The target is the ribonuclease P protein component from Gammaproteobacteria: MSLAPNIQQTLNNVAFNSALSGRFTPQDRLLTEHEYSYVFADPIKSADSCYTVLARRSQRTGPRLGVIVSKKNVARATARNRLKRIVRESFRQHKINLPAFDVVVICKKNSARKINKKLFEQLQNHWKFLHNHAQ

The starting nanobody, numbered sequentially along its chain: QVQLQESGGGLVQAGGSLRLSCAASGSLSNVFLMGWYRQAPGKQRELVAAILSDGLIIYANSVKGRFTISRDNAANTVYLQMNSLKPEDTAVYYCNVWRYRGDDPIPDYWGQGTQVTVSS

Computed backbone of the complex, before any changes:
Amino acid sequence: MSLAPNIQQTLNNVAFNSALSGRFTPQDRLLTEHEYSYVFADPIKSADSCYTVLARRSQRTGPRLGVIVSKKNVARATARNRLKRIVRESFRQHKINLPAFDVVVICKKNSARKINKKLFEQLQNHWKFLHNHAQ
Amino acid sequence: QVQLQESGGGLVQAGGSLRLSCAASGSLSNVFLMGWYRQAPGKQRELVAAILSDGLIIYANSVKGRFTISRDNAANTVYLQMNSLKPEDTAVYYCNVWRYRGDDPIPDYWGQGTQVTVSS
Repeated sequence: MSLAPNIQQTLNNVAFNSALSGRFTPQDRLLTEHEYSYVFADPIKSADSCYTVLARRSQRTGPRLGVIVSKKNVARATARNRLKRIVRESFRQHKINLPAFDVVVICKKNSARKINKKLFEQLQNHWKFLHNHAQ
Repeated sequence: QVQLQESGGGLVQAGGSLRLSCAASGSLSNVFLMGWYRQAPGKQRELVAAILSDGLIIYANSVKGRFTISRDNAANTVYLQMNSLKPEDTAVYYCNVWRYRGDDPIPDYWGQGTQVTVSS
């Protein structure tokens, strides 16, 4: 019997994903490393005090998400993880009504200073922007 | 203002290698991303490789494993090592810098481009 690395499984895992994904998701809704380059090549943009949202029409059927939180702007890992969770949760709540864009959300320094309610409100405005740009 | 100067392009046979350089002149601050785009005739521009300011590296799927992006912070220079070149890599390669304007990242500076031609 070999060592079954619980850590490997919780984590990491076979479900291993690109370094950008880092998480176990049941859906292929997160951008891979390569799909980030697609968005950066020719995005539309929506920005406010907390977020810059870049999007490009997806080559797949549903919307997909990548989240960037710079260590330079948000030094503590726990704060970066909180911000990523908020974006992912907001995306999950709205995904059924979102058009098929590949979306990169860049969290600005100011986002670390806001309570969850404010952050969800600002993200909702960005999802509305994408909805309006579907046509 | 910042000027970007690409070098290292040229003609090479398939399977060969080239190294592109992009040197920034002037003061370069508040960098979000430095990277390489390419555009072949009749094709859309694509991002080939990029380094974000915190060290995250992104590659297009078509070049991963063959191309390596690197940066020399002291020289304000970004490099693209291109190995195992294919005719499909033929394009004009552009250096690009995204900077924060205030706290919003924008694609602020572009080089003039350098031609890479890969013959079969």

All structures and binding outcomes here are computed predictions, with nothing measured in an assay.

## Mutant 1

The I58->V/W98->Y/Y100->F variant shows greatly reduced predicted binding, with no reliable pose. In the starting design, I58 in CDR2 packs against target Y36, S37 and F40, W98 in CDR3 covers target F40 and L54, and Y100 only grazes target N73. Shrinking two side chains around F40 may leave it poorly buried, though the mutations cannot be separated.

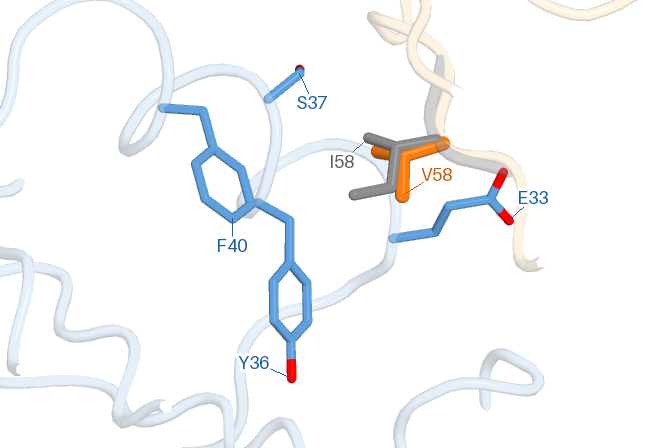
I58->V laid onto the earlier pose near target Y36, S37 and F40, with the old side chain gray, the new one orange and target residues blue. Only one of the repeated predictions is pictured each time, with dashes for its possible hydrogen bonds; a bond that most other predictions lack is treated as absent in the text.

## Mutant 2

Engineered into the running best, still the starting design, D54->T/I58->N/Y59->R is predicted to loosen binding. Binder D54 and Y59, both in CDR2, make only glancing contacts, so I suspect the polar asparagine replacing I58 beside target Y36 and F40. Without a dependable pose, that remains a guess.

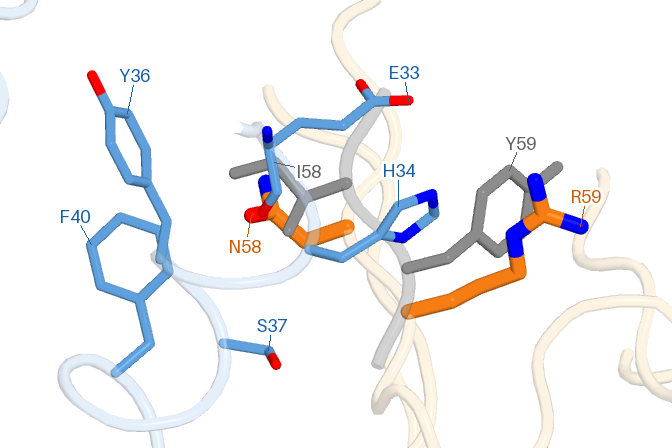
I58->N and Y59->R near target E33, H34, Y36, S37 and F40.

## Mutant 3

D54->T/Y59->H/W98->L is evaluated next, and the predicted effect on binding is unfavorable. The complex is not confidently placed. Of the three original residues, only W98 packs firmly, and leucine probably cannot span target F40 and L54 as the broad indole does.

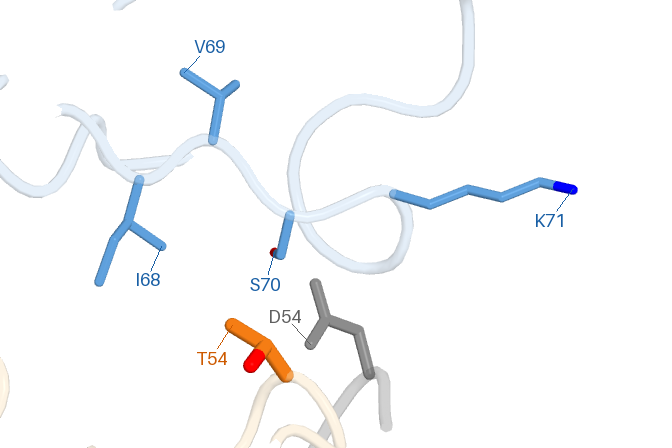
D54->T near target I68, V69, S70 and K71.

## Mutant 4

The way I read the prediction, D54->S/I57->V/R99->K is a gain for binding. Binder position 54 shifts from brushing target V69, S70 and K71 to brushing I68. Position 57 still skims target E33, and 99 in CDR3 has no lasting contact either way.

These contacts explain little, but elsewhere binder L52 picks up target F40 and I58 reaches target E33, so CDR2 may sit better. All three mutations carry forward.

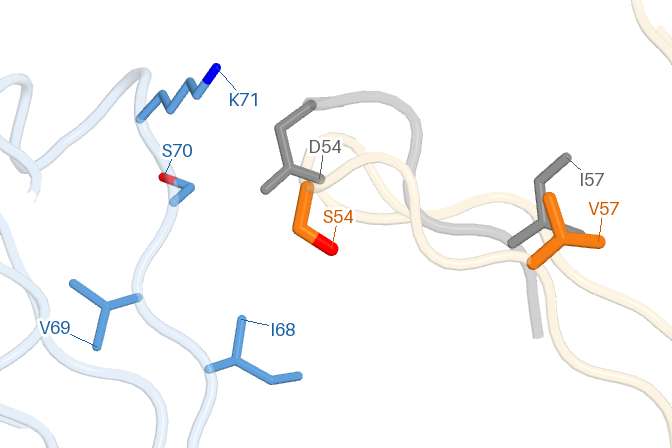
D54->S and I57->V, with target I68, V69, S70 and K71.

## Mutant 5

Following I58->V/Y100->R/D103->S, the complex shows severely impaired predicted binding and no trustworthy pose. In the running best, I58 lies against target E33, Y36, S37 and F40, D103 in CDR3 rests on target K108, and Y100 grazes target S70 and N73. Removing an acid and adding an arginine near a lysine could hurt, as could trimming I58.

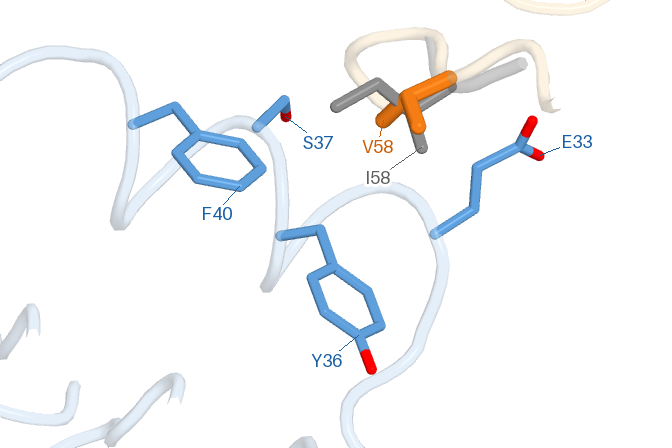
I58->V laid onto the earlier pose near target E33, Y36, S37 and F40.

## Mutant 6

The L52->D/I58->V/Y59->R variant shows sharply reduced predicted binding, again without a credible pose. Y59 is marginal, but binder L52 and I58 both pack on target F40. Aspartate would put a charge against that ring, which is usually costly. Valine at 58 has appeared only alongside other mutations, so its share is unknown.

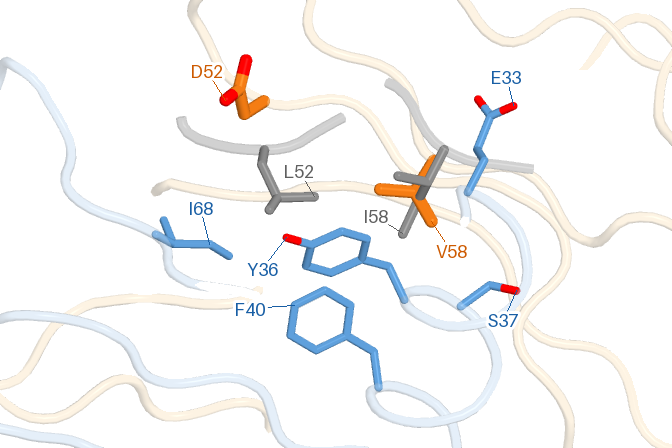
I58->V and L52->D laid onto the earlier pose near target E33, Y36, S37, F40 and I68.

## Mutant 7

Engineered into the running best, F32->L is predicted to loosen binding drastically. F32 in CDR1 packs against target F40 and I106, and with leucine no convincing pose emerges. With the surrounding loops as they are, the smaller side chain apparently cannot replace the ring.

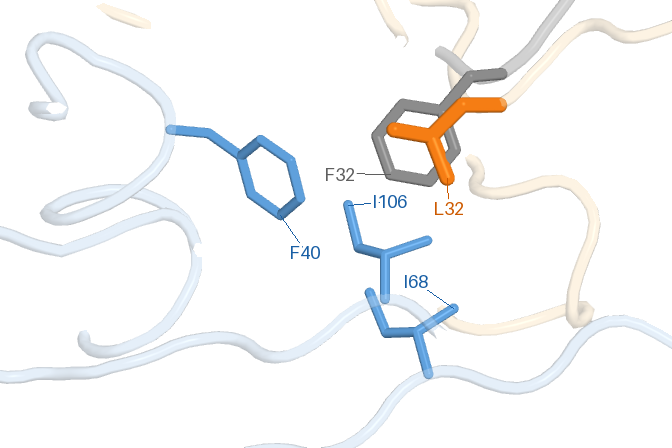
F32->L near target F40, I68 and I106.

## Mutant 8

For L33->F/V57->T/Y59->N, the predicted call on binding is strongly unfavorable, and the pose is uncertain. Binder V57 and Y59 only skim the helix around target E33, whereas L33 in CDR1 sits directly on target F40. Phenylalanine might crowd a spot that leucine fits.

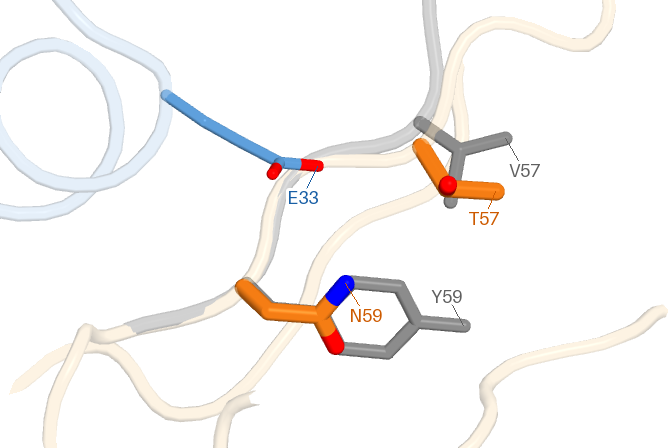
Y59->N and V57->T laid onto the earlier pose near target E33.

## Mutant 9

The way I see it, V57->K is a predicted gain for binding. Valine grazes target E33, and lysine grazes both E33 and F16. Binder L56 now packs on target F16 and framework L47 gains a backbone hydrogen bond to target S37, while L52 leaves target F40.

A positive charge near E33 may help, but no salt bridge appears, so the benefit could be indirect. K57 joins the running best.

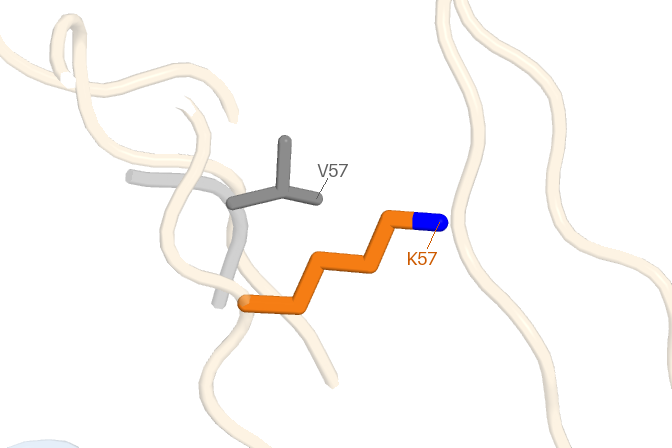
V57->K, with no target residue close enough to be drawn.

## Mutant 10

Following F32->L/S54->G/D104->R, predicted binding is heavily impaired. The pose shifts, and binder residue 32 trades target F40, I68 and I106 for T52. D104 in CDR3 has a salt bridge to target K45 and a hydrogen bond to T52, and arginine keeps neither. G54 gains only light contacts around target K72.

Binder L52, W98 and Y100 find new packing, but L47, L56 and N61 lose contacts with target S37, F16 and H34, respectively. The exchange seems a poor one.

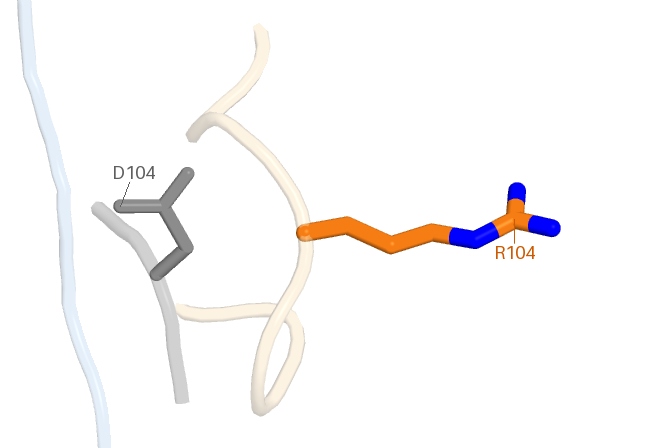
D104->R with the old binder laid onto the new pose and no target residue close enough to be drawn.

## Mutant 11

The L56->P variant shows much weaker predicted binding. L56 in CDR2 packs against target F16 and L20, while proline holds no steady contact. Binder N30 gains a hydrogen bond to target K72 and D104 meets target K108, without making up the loss. Proline probably lacks the reach and may also distort the loop.

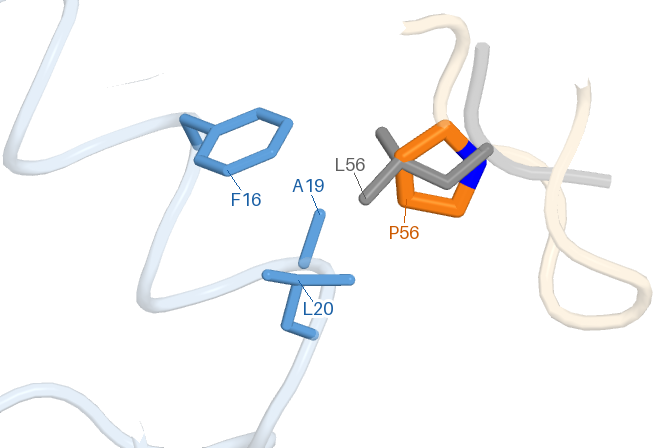
L56->P near target F16, A19 and L20.

## Mutant 12

Engineered into the running best, F32->L/D104->R/P105->I is predicted to tighten binding. The pose shifts, and L32 keeps only target I106. R104 gives up the aspartate's bonds to target K45 and T52 and just brushes A47. In CDR3, P105 rests on target T52, whereas isoleucine packs against K45 and A47.

Binder W98 also reaches target K45, L52 returns to target F40, and L56 moves from target F16 to I68. The L47 hydrogen bond and the D103 packing on target K108 are lost.

Mutant 10 shares two of these mutations, but has G54 and P105 where this one has S54 and I105. My inference is that I105 supports a pose in which L32 and R104 are acceptable, although keeping S54 may matter too. All three mutations carry forward.

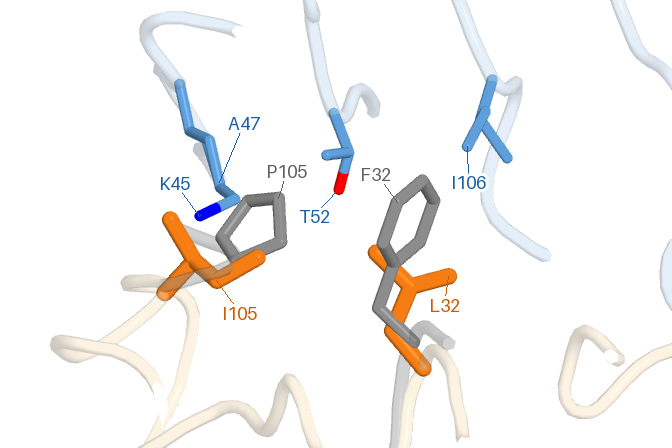
F32->L and P105->I near target K45, A47, T52 and I106, with the old binder laid onto the new pose.

## Mutant 13

L52->M/D103->N/I105->Y is assessed for binding, and the prediction is very unfavorable, with no reliable pose. Binder L52 covers target F40, D103 lies against target D48 and S49 with a backbone hydrogen bond to K108, and I105 sits on target K45 and A47. Tyrosine may be too bulky there, but all three mutations alter working contacts.

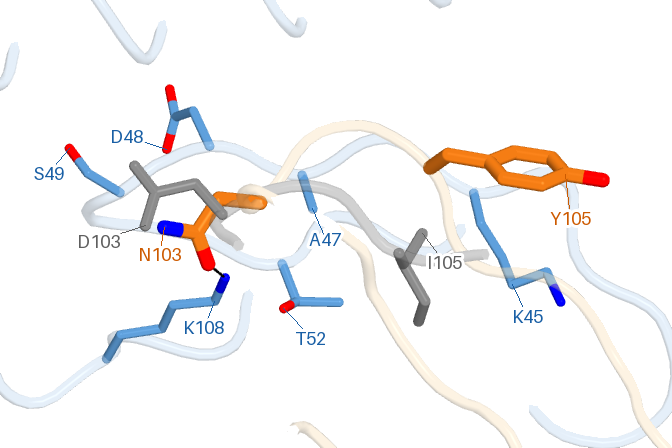
D103->N and I105->Y near target K45, A47, D48, S49, T52 and K108.

## Mutant 14

To my eye, I58->L is a non-event for predicted binding. Isoleucine packs on target S37 and F40, and leucine keeps only F40. A hydrophobic side chain of the same size against that ring seems sufficient. The running best retains I58.

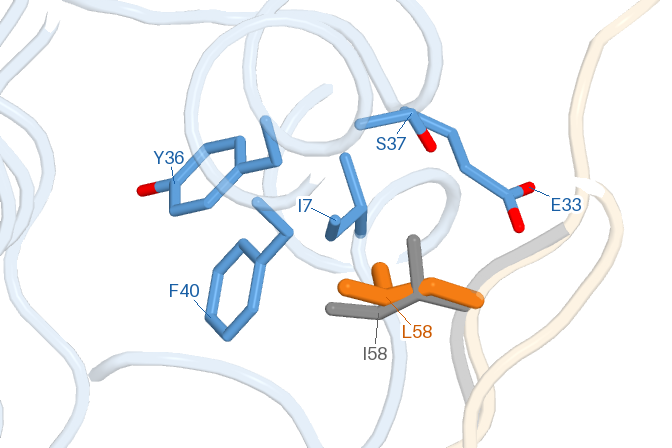
I58->L near target I7, E33, Y36, S37 and F40.

## Mutant 15

Following L52->I/Y59->K/W98->E, predicted binding drops steeply and the pose becomes unreliable. Binder L52 touches target F40, and Y59 makes a backbone hydrogen bond to target E33. W98 spans target F40, P43, K45 and L54, making it the likeliest culprit. Glutamate could pair with K45 but cannot cover that largely nonpolar surface.

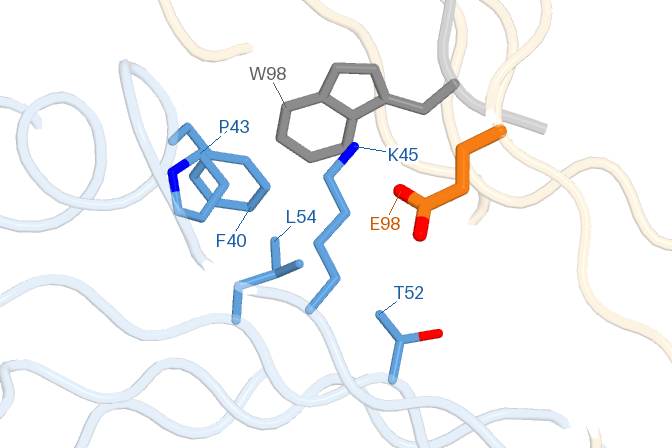
W98->E near target F40, P43, K45, T52 and L54.

## Mutant 16

The L32->I/S53->L/I105->V variant shows far weaker predicted binding and cannot be placed with confidence. Binder L32 packs on target I106, I105 on target K45 and A47, and S53 in CDR2 makes a backbone hydrogen bond to target K72. Altered branching, a shorter reach or added bulk by that bond could each be responsible.

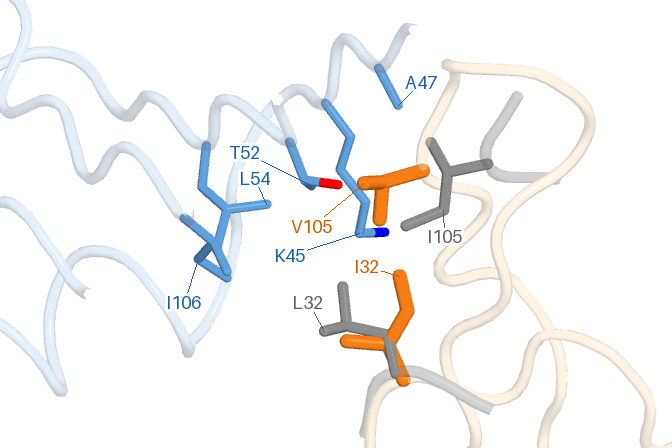
I105->V and L32->I laid onto the earlier pose near target K45, A47, T52, L54 and I106.

## Mutant 17

Engineered into the running best, L33->N/S54->D/R104->S is predicted to loosen binding greatly, leaving no dependable pose. Binder S54 only grazes target S70 and K72, and R104 grazes target A47. L33 packs on target F40, so a polar amide there is my main suspect.

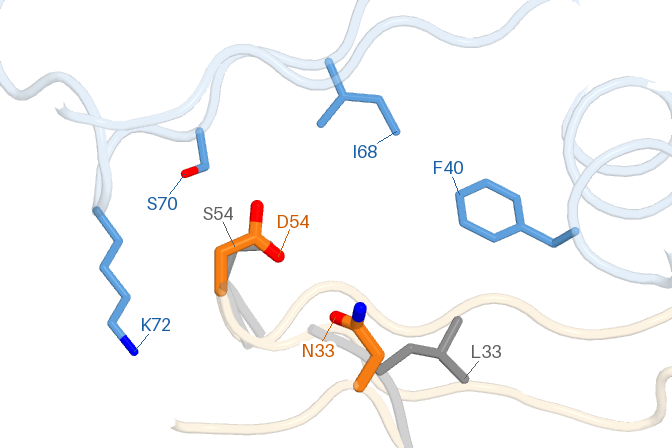
S54->D and L33->N laid onto the earlier pose near target F40, I68, S70 and K72.

## What the target wants

The best design overall is mutant 12: QVQLQESGGGLVQAGGSLRLSCAASGSLSNVLLMGWYRQAPGKQRELVAAILSSGLKIYANSVKGRFTISRDNAANTVYLQMNSLKPEDTAVYYCNVWKYRGDRIIPDYWGQGTQVTVSS

It carries F32->L/D54->S/I57->K/R99->K/D104->R/P105->I and is predicted to bind far better than the start, with a confidently modelled interface.

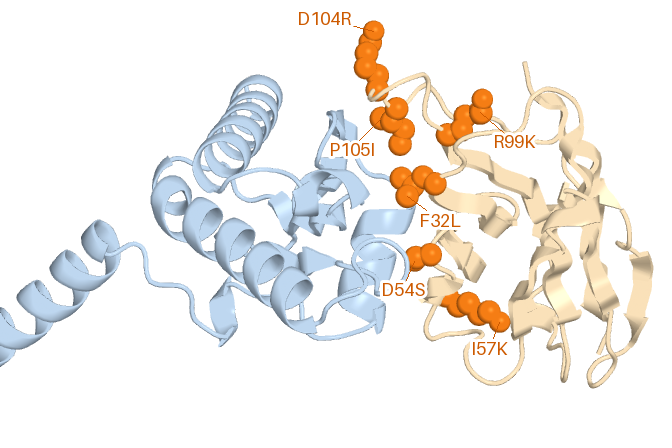
The whole final complex, with the target pale blue, the binder pale orange and side chains that differ from the start as orange spheres.

Above all, the predictions favor hydrophobic cover for target F40, supplied by binder L33, L52, W98 and isoleucine or leucine at 58. Framework Y37 hydrogen bonds to the F40 backbone, while binder L47, N61 and K64 follow the same helix, with K64 forming a salt bridge to target E33. Lysine is favored over valine at nearby binder position 57.

On the target's strands, the predictions favor aliphatic packing, with binder L32 on I106, L56 on I68, and I105 on K45 and A47. Polar contacts complete the interface: binder Y100 hydrogen bonds to target T52, D108 pairs with target K45, and S53, Y59 and D103 make backbone hydrogen bonds to target K72, E33 and K108, respectively.

The predictions disfavor proline at binder position 56 and, on the evidence of combined mutations only, smaller or polar side chains at 33, 52, 58 and 98. Avoid transferring F32->L by itself, since it is favored only in the design that also has R104 and I105.